Shaping a minibinder against a DUF4365 protein

A tryptophan on a strand beside the target's C-terminal helix was the landmark of this site, where hydrophobic side chains lay among glutamates and arginines. The target was a DUF4365 domain-containing protein from Alphaproteobacteria, possibly a single domain of it.

Target sequence: MGRGGAGALQVVSITIQHTQECLCSAHIQALAGVAGVNLALGHCHDYGVDGQFDPVVIRGRRRITSGFPLQFQAKATTRWSMDEGHVVYDLEAKTFDDMVTRTDDECTLLLVLLCLPKEQGDWHATASHSTVLKNCCYWHVLRGEPCGGDTTKRIRIPEGQVLTPQSLLELMEAEKLRRMQSWR

Starting minibinder, 63 residues: MEDDFAVINIRVLRQFFGDTKVFRELLAAWLQDRDFLENGGYKRVRVVTNPGDNGIVVEFERS

Co-folded model of the target and the binder:
Amino acid sequence: MGRGGAGALQVVSITIQHTQECLCSAHIQALAGVAGVNLALGHCHDYGVDGQFDPVVIRGRRRITSGFPLQFQAKATTRWSMDEGHVVYDLEAKTFDDMVTRTDDECTLLLVLLCLPKEQGDWHATASHSTVLKNCCYWHVLRGEPCGGDTTKRIRIPEGQVLTPQSLLELMEAEKLRRMQSWR
Amino acid sequence: MEDDFAVINIRVLRQFFGDTKVFRELLAAWLQDRDFLENGGYKRVRVVTNPGDNGIVVEFERS
Repeated sequence: MGRGGAGALQVVSITIQHTQECLCSAHIQALAGVAGVNLALGHCHDYGVDGQFDPVVIRGRRRITSGFPLQFQAKATTRWSMDEGHVVYDLEAKTFDDMVTRTDDECTLLLVLLCLPKEQGDWHATASHSTVLKNCCYWHVLRGEPCGGDTTKRIRIPEGQVLTPQSLLELMEAEKLRRMQSWR
Repeated sequence: MEDDFAVINIRVLRQFFGDTKVFRELLAAWLQDRDFLENGGYKRVRVVTNPGDNGIVVEFERS
């Protein structure tokens, strides 16, 4: 029913899935900005990497991106639950397999999962003094055997693994240490 | 100078390093490996425990 008459197109909204993706990107952009790290989104060959966080250093008189990036795959969902202190989410099996088969010589690839409220009306609130992006992103490093399936893999993320500007900086330092150690 | 320490929860390090046995050996080595610390821009590392909050952290003092 969204089509207009001859010679005109009726304006319609983007899909609900695209709205969720936009909200996830907004959460991540805000986190990176407050943390003071560079955010690079996308690759020309999107091999299961949605973006990366780059450290910023001063070289001479200029700020540049340098050091060890932290890569991520981002998901947004309303289909999640809490069970015994863990966020429970059914991740696509192909995505799970891609993430767990990365080697220690590669950048760490985080799962960043935005767990939205079930009702779309609860996802965002704007007032003159504040804007609220509801709920939070969780982070996780997936490990395990590839499931090799065309179904989903149920993952459990400890509820304390909330992505914040502080935890993002912590994760980037951990990746620096991991990469430094692997070069020895 | 604004942030003299990098503070990392040991659970985060375990996720990034994966193998807990290997991680314990690495942590022990880091406590004594001056060249590794200097290459990372650190001068000291210590393990800090707080029994009330799952709060075993590794503090890396920046040079």

Nothing here was measured; structures and outcomes alike came from a predictive model. Each trial mutated the best design so far, called the template.

In trial 1, binder phenylalanine 16 to isoleucine with arginine 34 to phenylalanine left computed binding about level, and the template stayed. In helix 1, Phe16 had packed against target Leu70, Thr108, Val141, Leu171, Ala174 and Glu175. The smaller isoleucine kept Thr108, Leu171 and Ala174 and added Arg178, apparently a fair exchange. Position 34, in helix 3, had no lasting target contact either way.

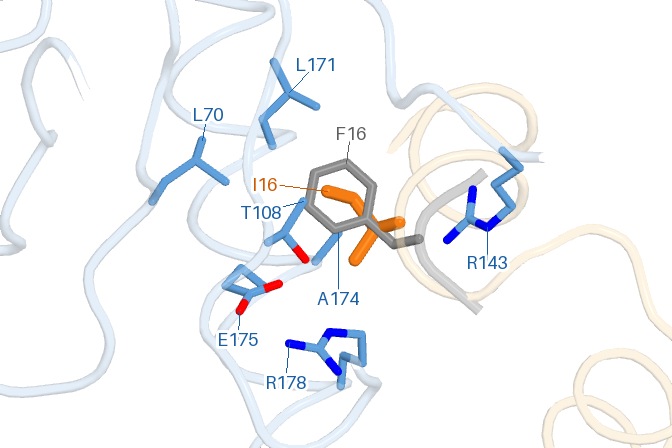
Phenylalanine 16 to isoleucine, with the old side chain gray, the new one orange, and target residues including Thr108, Leu171 and Ala174 blue. Throughout, dashed lines are the polar contacts of just the one model drawn; the text follows the consensus of the predictions, so the two can differ.

Trial 2 combined phenylalanine 17 to tyrosine with arginine 62 to tyrosine, and computed binding went down. In helix 1, Tyr17 hydrogen-bonded to the backbone of target Ala174 but gave up packing on Leu177 and Gln181. In strand 3, Tyr62 replaced a salt bridge to target Glu173 with a hydrogen bond. Either trade could have been the cost.

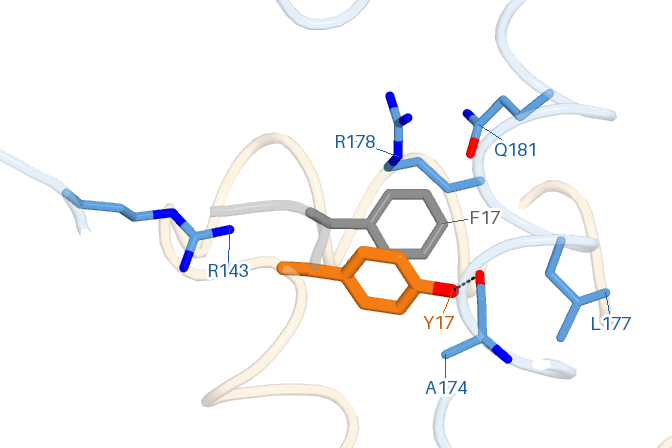
Phenylalanine 17 to tyrosine, near target Ala174, Leu177 and Arg178.

Asparagine 39 to threonine and tyrosine 42 to phenylalanine, paired in trial 3, were expected to hurt. Position 39, in helix 3, only grazed target Met180 before and after. Without its hydroxyl, loop residue 42 lost its hydrogen bond to target Glu173 and shifted onto Leu177, suggesting that the polar tip mattered.

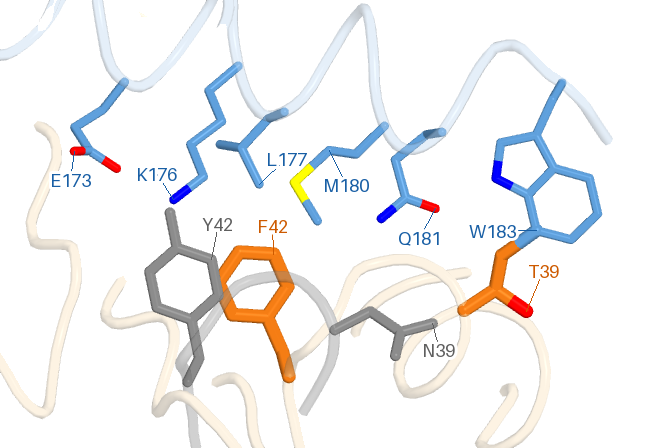
Tyrosine 42 to phenylalanine and asparagine 39 to threonine, with target Glu173, Leu177 and Met180.

Phenylalanine 16 to leucine, alone in trial 4, lowered computed binding. Leucine still packed against target Ala174 and Glu175 but missed Thr108 and Leu171, which both phenylalanine and isoleucine reached. Since leucine and isoleucine are isomers, shape probably counted for more than size.

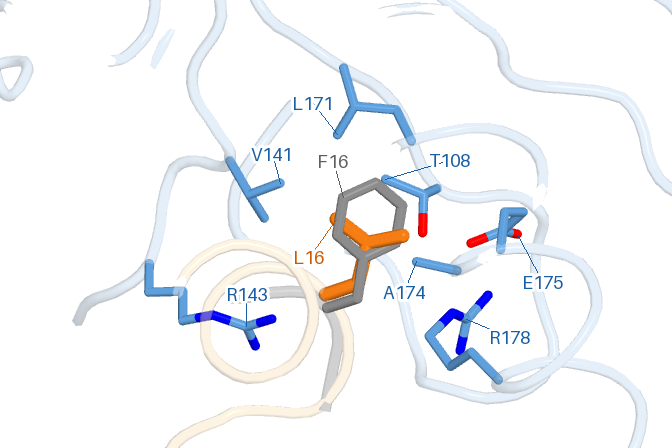
Phenylalanine 16 to leucine, among target Thr108, Leu171, Ala174 and Glu175.

Trial 5 brought isoleucine 8 to histidine and glycine 40 to phenylalanine, and computed binding fell sharply. Binder Ile8, in strand 1, had rested against target Glu170, Glu173 and Ala174, while the backbone of Gly40, in helix 3, bonded to target Lys176. The variant could not be placed reliably, so polarity at 8 and bulk at 40 both remained suspects.

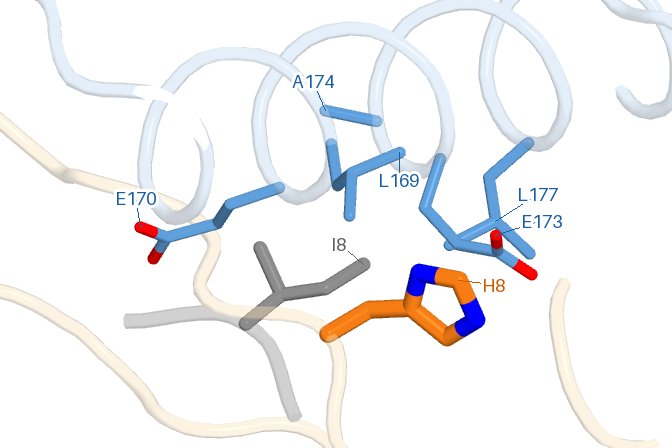
Isoleucine 8 to histidine, with the variant overlaid on the earlier design's pose beside target Glu170, Glu173 and Ala174.

Valine 12 to isoleucine, in trial 6, was expected to hurt badly. From helix 1, valine had touched target Trp139, Glu170 and Leu171, of which isoleucine kept only Glu170. Binder Gln15 also lost its hydrogen bond to the backbone of target Val141. One extra carbon was apparently too much for a snug spot.

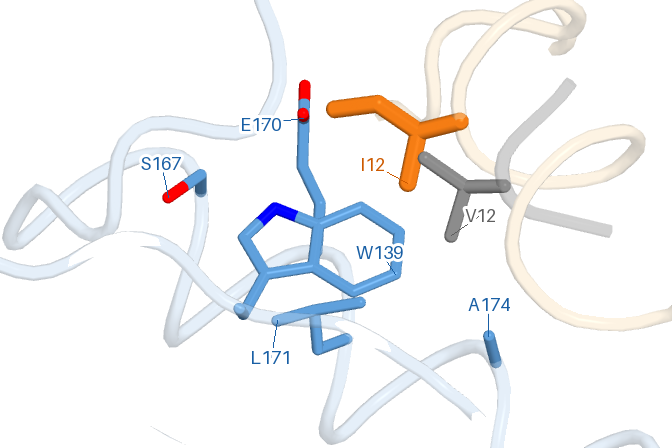
Valine 12 to isoleucine, beside target Trp139, Glu170 and Leu171.

With leucine 13 to tryptophan in trial 7, computed binding went far down. This helix 1 leucine had lain against target Ala174. No dependable pose emerged, but an indole plausibly needed more room than the facing helices allowed.

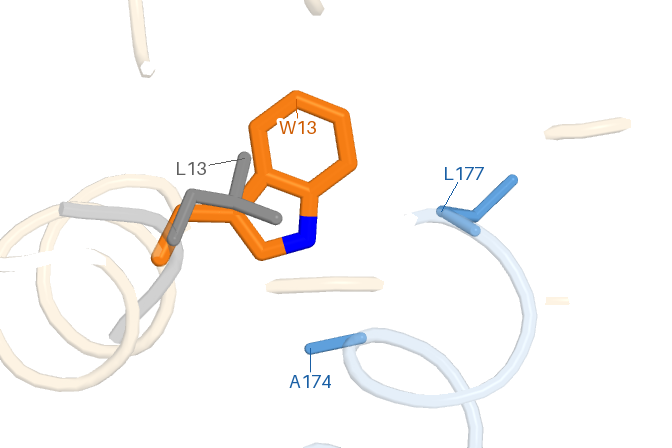
Leucine 13 to tryptophan, with target Ala174 and Leu177.

Trial 8 joined alanine 6 to isoleucine with tryptophan 30 to arginine, and computed binding went up, making this the template. In strand 1, Ile6 kept the contact with target Glu173, perhaps covering it more fully. In helix 2, Arg30 packed against target Gln181, to which tryptophan had hydrogen-bonded. Binder Val22 gained packing and a backbone hydrogen bond there too, although binder Asp33 lost its salt bridge to target Arg184. Neither mutation could be credited alone.

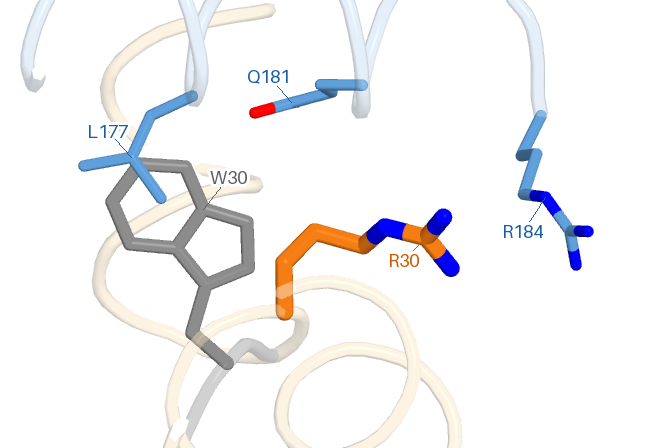
Tryptophan 30 to arginine, near target Leu177, Gln181 and Arg184.

In trial 9, valine 12 to isoleucine with phenylalanine 36 to tyrosine drove computed binding steeply down. Phe36, in helix 3, had packed against target Leu177, Met180 and Gln181. The new pose was too uncertain to read, though Ile12 had already been costly by itself.

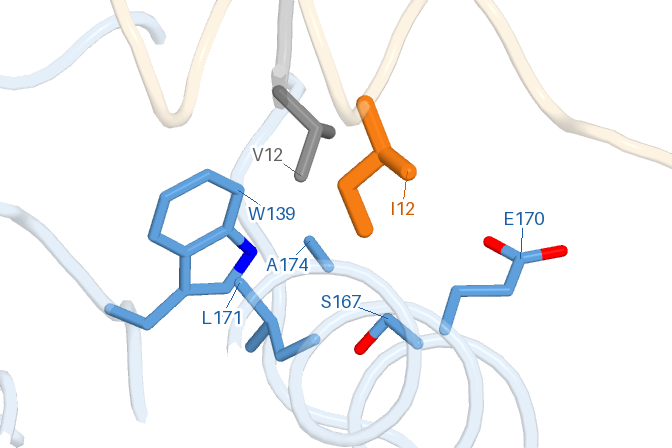
Valine 12 to isoleucine, with target Trp139, Leu171 and Ala174.

Phenylalanine 36 to tyrosine returned in trial 10 with asparagine 39 to glutamate, a pair expected to hurt greatly. Both positions had lain near target Met180, and again no trustworthy pose was found. Tyr36, shared with the previous trial, came under suspicion.

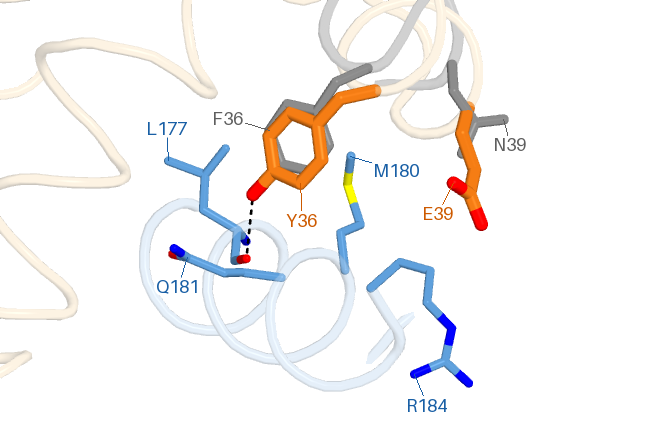
Phenylalanine 36 to tyrosine and asparagine 39 to glutamate, near target Leu177, Met180 and Gln181.

Trial 11, asparagine 9 to proline with phenylalanine 16 to isoleucine, reduced computed binding. Ile16 made the same contacts as in trial 1. In strand 1, Pro9 touched target Glu170 but lost the backbone hydrogen bond that asparagine had made to it. Proline has no amide hydrogen to donate, which made it the likelier cause.

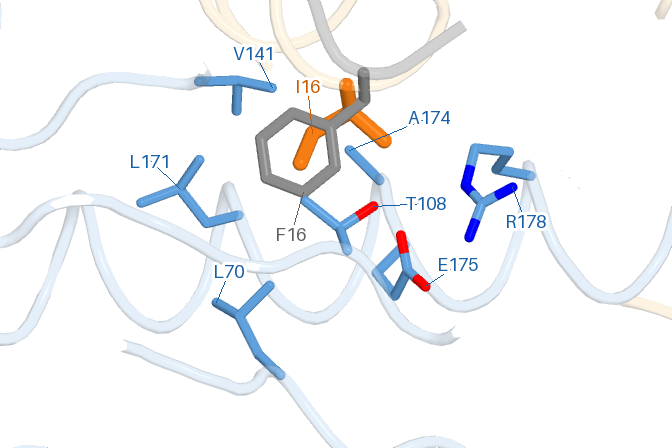
Phenylalanine 16 to isoleucine, among target Leu70, Thr108, Val141 and Leu171.

After valine 22 to threonine and glycine 40 to tryptophan in trial 12, computed binding dropped a long way. Val22, in helix 2, had contacted target Gln181, and Gly40 target Lys176. Without a reliable pose the cause stayed open, but as in trial 5 a large ring had replaced the glycine.

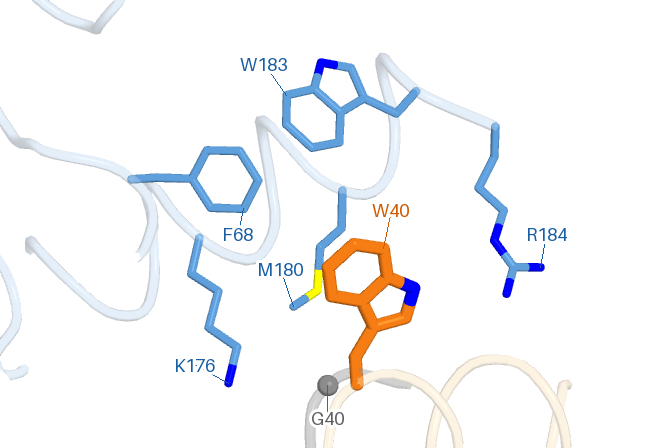
Glycine 40 to tryptophan, with target Lys176, Met180 and Trp183.

Trial 13 paired phenylalanine 16 to isoleucine with asparagine 39 to glutamate; together they were expected to help, and both entered the template. Ile16 again gave up some of the ring's reach while gaining target Arg178 and keeping the backbone bond to Arg143. Glu39 packed against target Met180, which asparagine had only brushed. Its greater length may have contributed, but neither mutation was tested alone. Both had appeared in losing pairs, so a poor pair need not condemn each member.

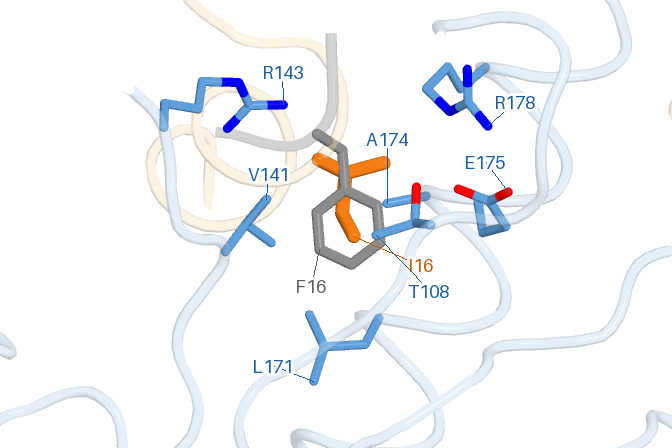
Phenylalanine 16 to isoleucine, near target Thr108, Arg143, Leu171 and Arg178.

Phenylalanine 36 to glycine and tyrosine 42 to methionine, in trial 14, sent computed binding far down. Between them the rings had covered target Glu173, Lys176, Leu177, Met180 and Gln181, and neither replacement held a lasting contact. Glycine may also have loosened helix 3.

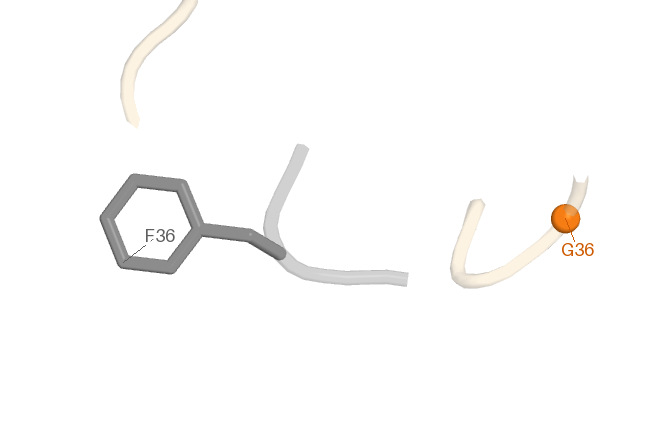
Phenylalanine 36 to glycine, with the old binder overlaid on the new pose and no target residue close enough to draw.

Trial 15 isolated phenylalanine 36 to tyrosine, which was expected to hurt severely. Tyrosine kept target Leu177 and Met180, bonded to the Leu177 backbone and reached Ser182 and Trp183. However, binder residues 22, 30 and 36 all lost target Gln181. The hydroxyl may have forced an unfavorable rearrangement, though the contacts alone did not explain so large a drop.

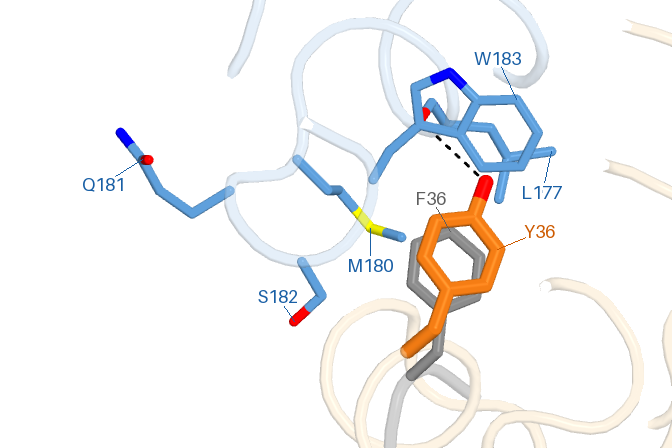
Phenylalanine 36 to tyrosine, beside target Leu177, Met180, Ser182 and Trp183.

For glycine 40 to valine, in trial 16, computed binding went down. Valine kept the backbone bond to target Lys176 and added packing on Leu177 and Met180, while binder Tyr42 lost Leu177. Crowding or backbone strain would fit this result and those with the larger rings.

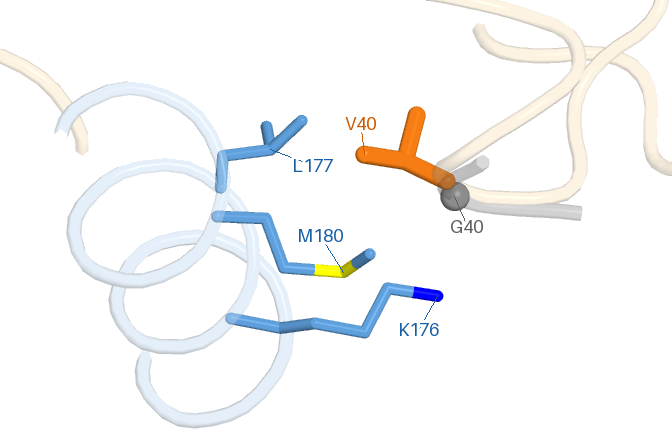
Glycine 40 to valine, with target Lys176, Leu177 and Met180.

Leucine 26 to arginine, in trial 17, raised computed binding and was kept. In helix 2, leucine had scarcely reached target Gln181. Arginine instead packed against target Trp183, as did binder Phe17, Phe23 and Leu27, while Val22 and Arg30 let go of Gln181. Arginine's flat, charged end suits an indole, and enclosing the ring probably helped. Merely touching Trp183 had not sufficed in trial 15.

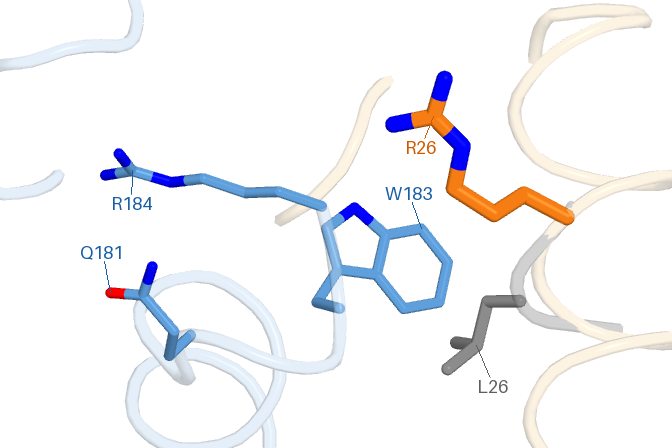
Leucine 26 to arginine, near target Gln181, Trp183 and Arg184.

This design was the best overall, with computed binding far above the start and a confidently predicted interface. It carried Ile6, Ile16, Arg26, Arg30 and Glu39.

Final sequence: MEDDFIVINIRVLRQIFGDTKVFRERLAARLQDRDFLEEGGYKRVRVVTNPGDNGIVVEFERS

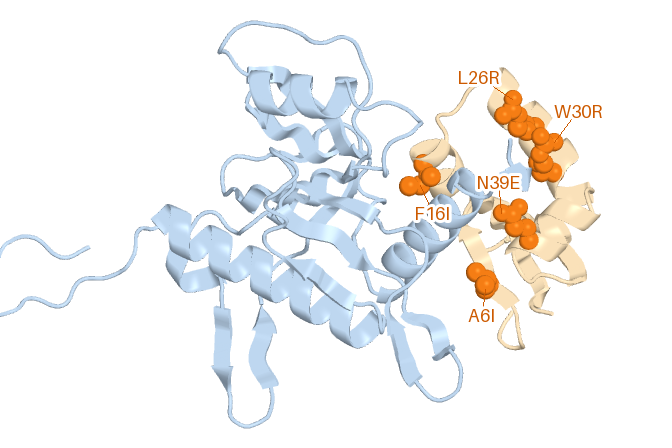
The whole final complex, with the target pale blue, the binder pale orange and side chains that differ from the start as orange spheres.

The predictions favored a closely fitted hydrophobic face on binder helix 1: valine at 12 against target Trp139 and Leu171, leucine at 13 against Ala174, isoleucine or phenylalanine at 16 reaching Thr108 and Leu171, and phenylalanine at 17. Binder Phe36 extended that face over target Leu177 and Met180. Hydrogen bonds ran around it, from binder Asn9 to target Glu170, Gln15 to Val141, Gly40 to Lys176 and Tyr42 to Glu173. Near the target's C-terminus they favored long, charged side chains: Arg26 against target Trp183 and, on evidence from pairs only, Arg30 and Glu39.

They argued against extra bulk at binder positions 12, 13 and 40, leucine at 16 and tyrosine at 36. Less certainly, because these came in pairs, they also disfavored histidine at 8, proline at 9, tyrosine at 17 or 62, glycine at 36 and replacing Tyr42.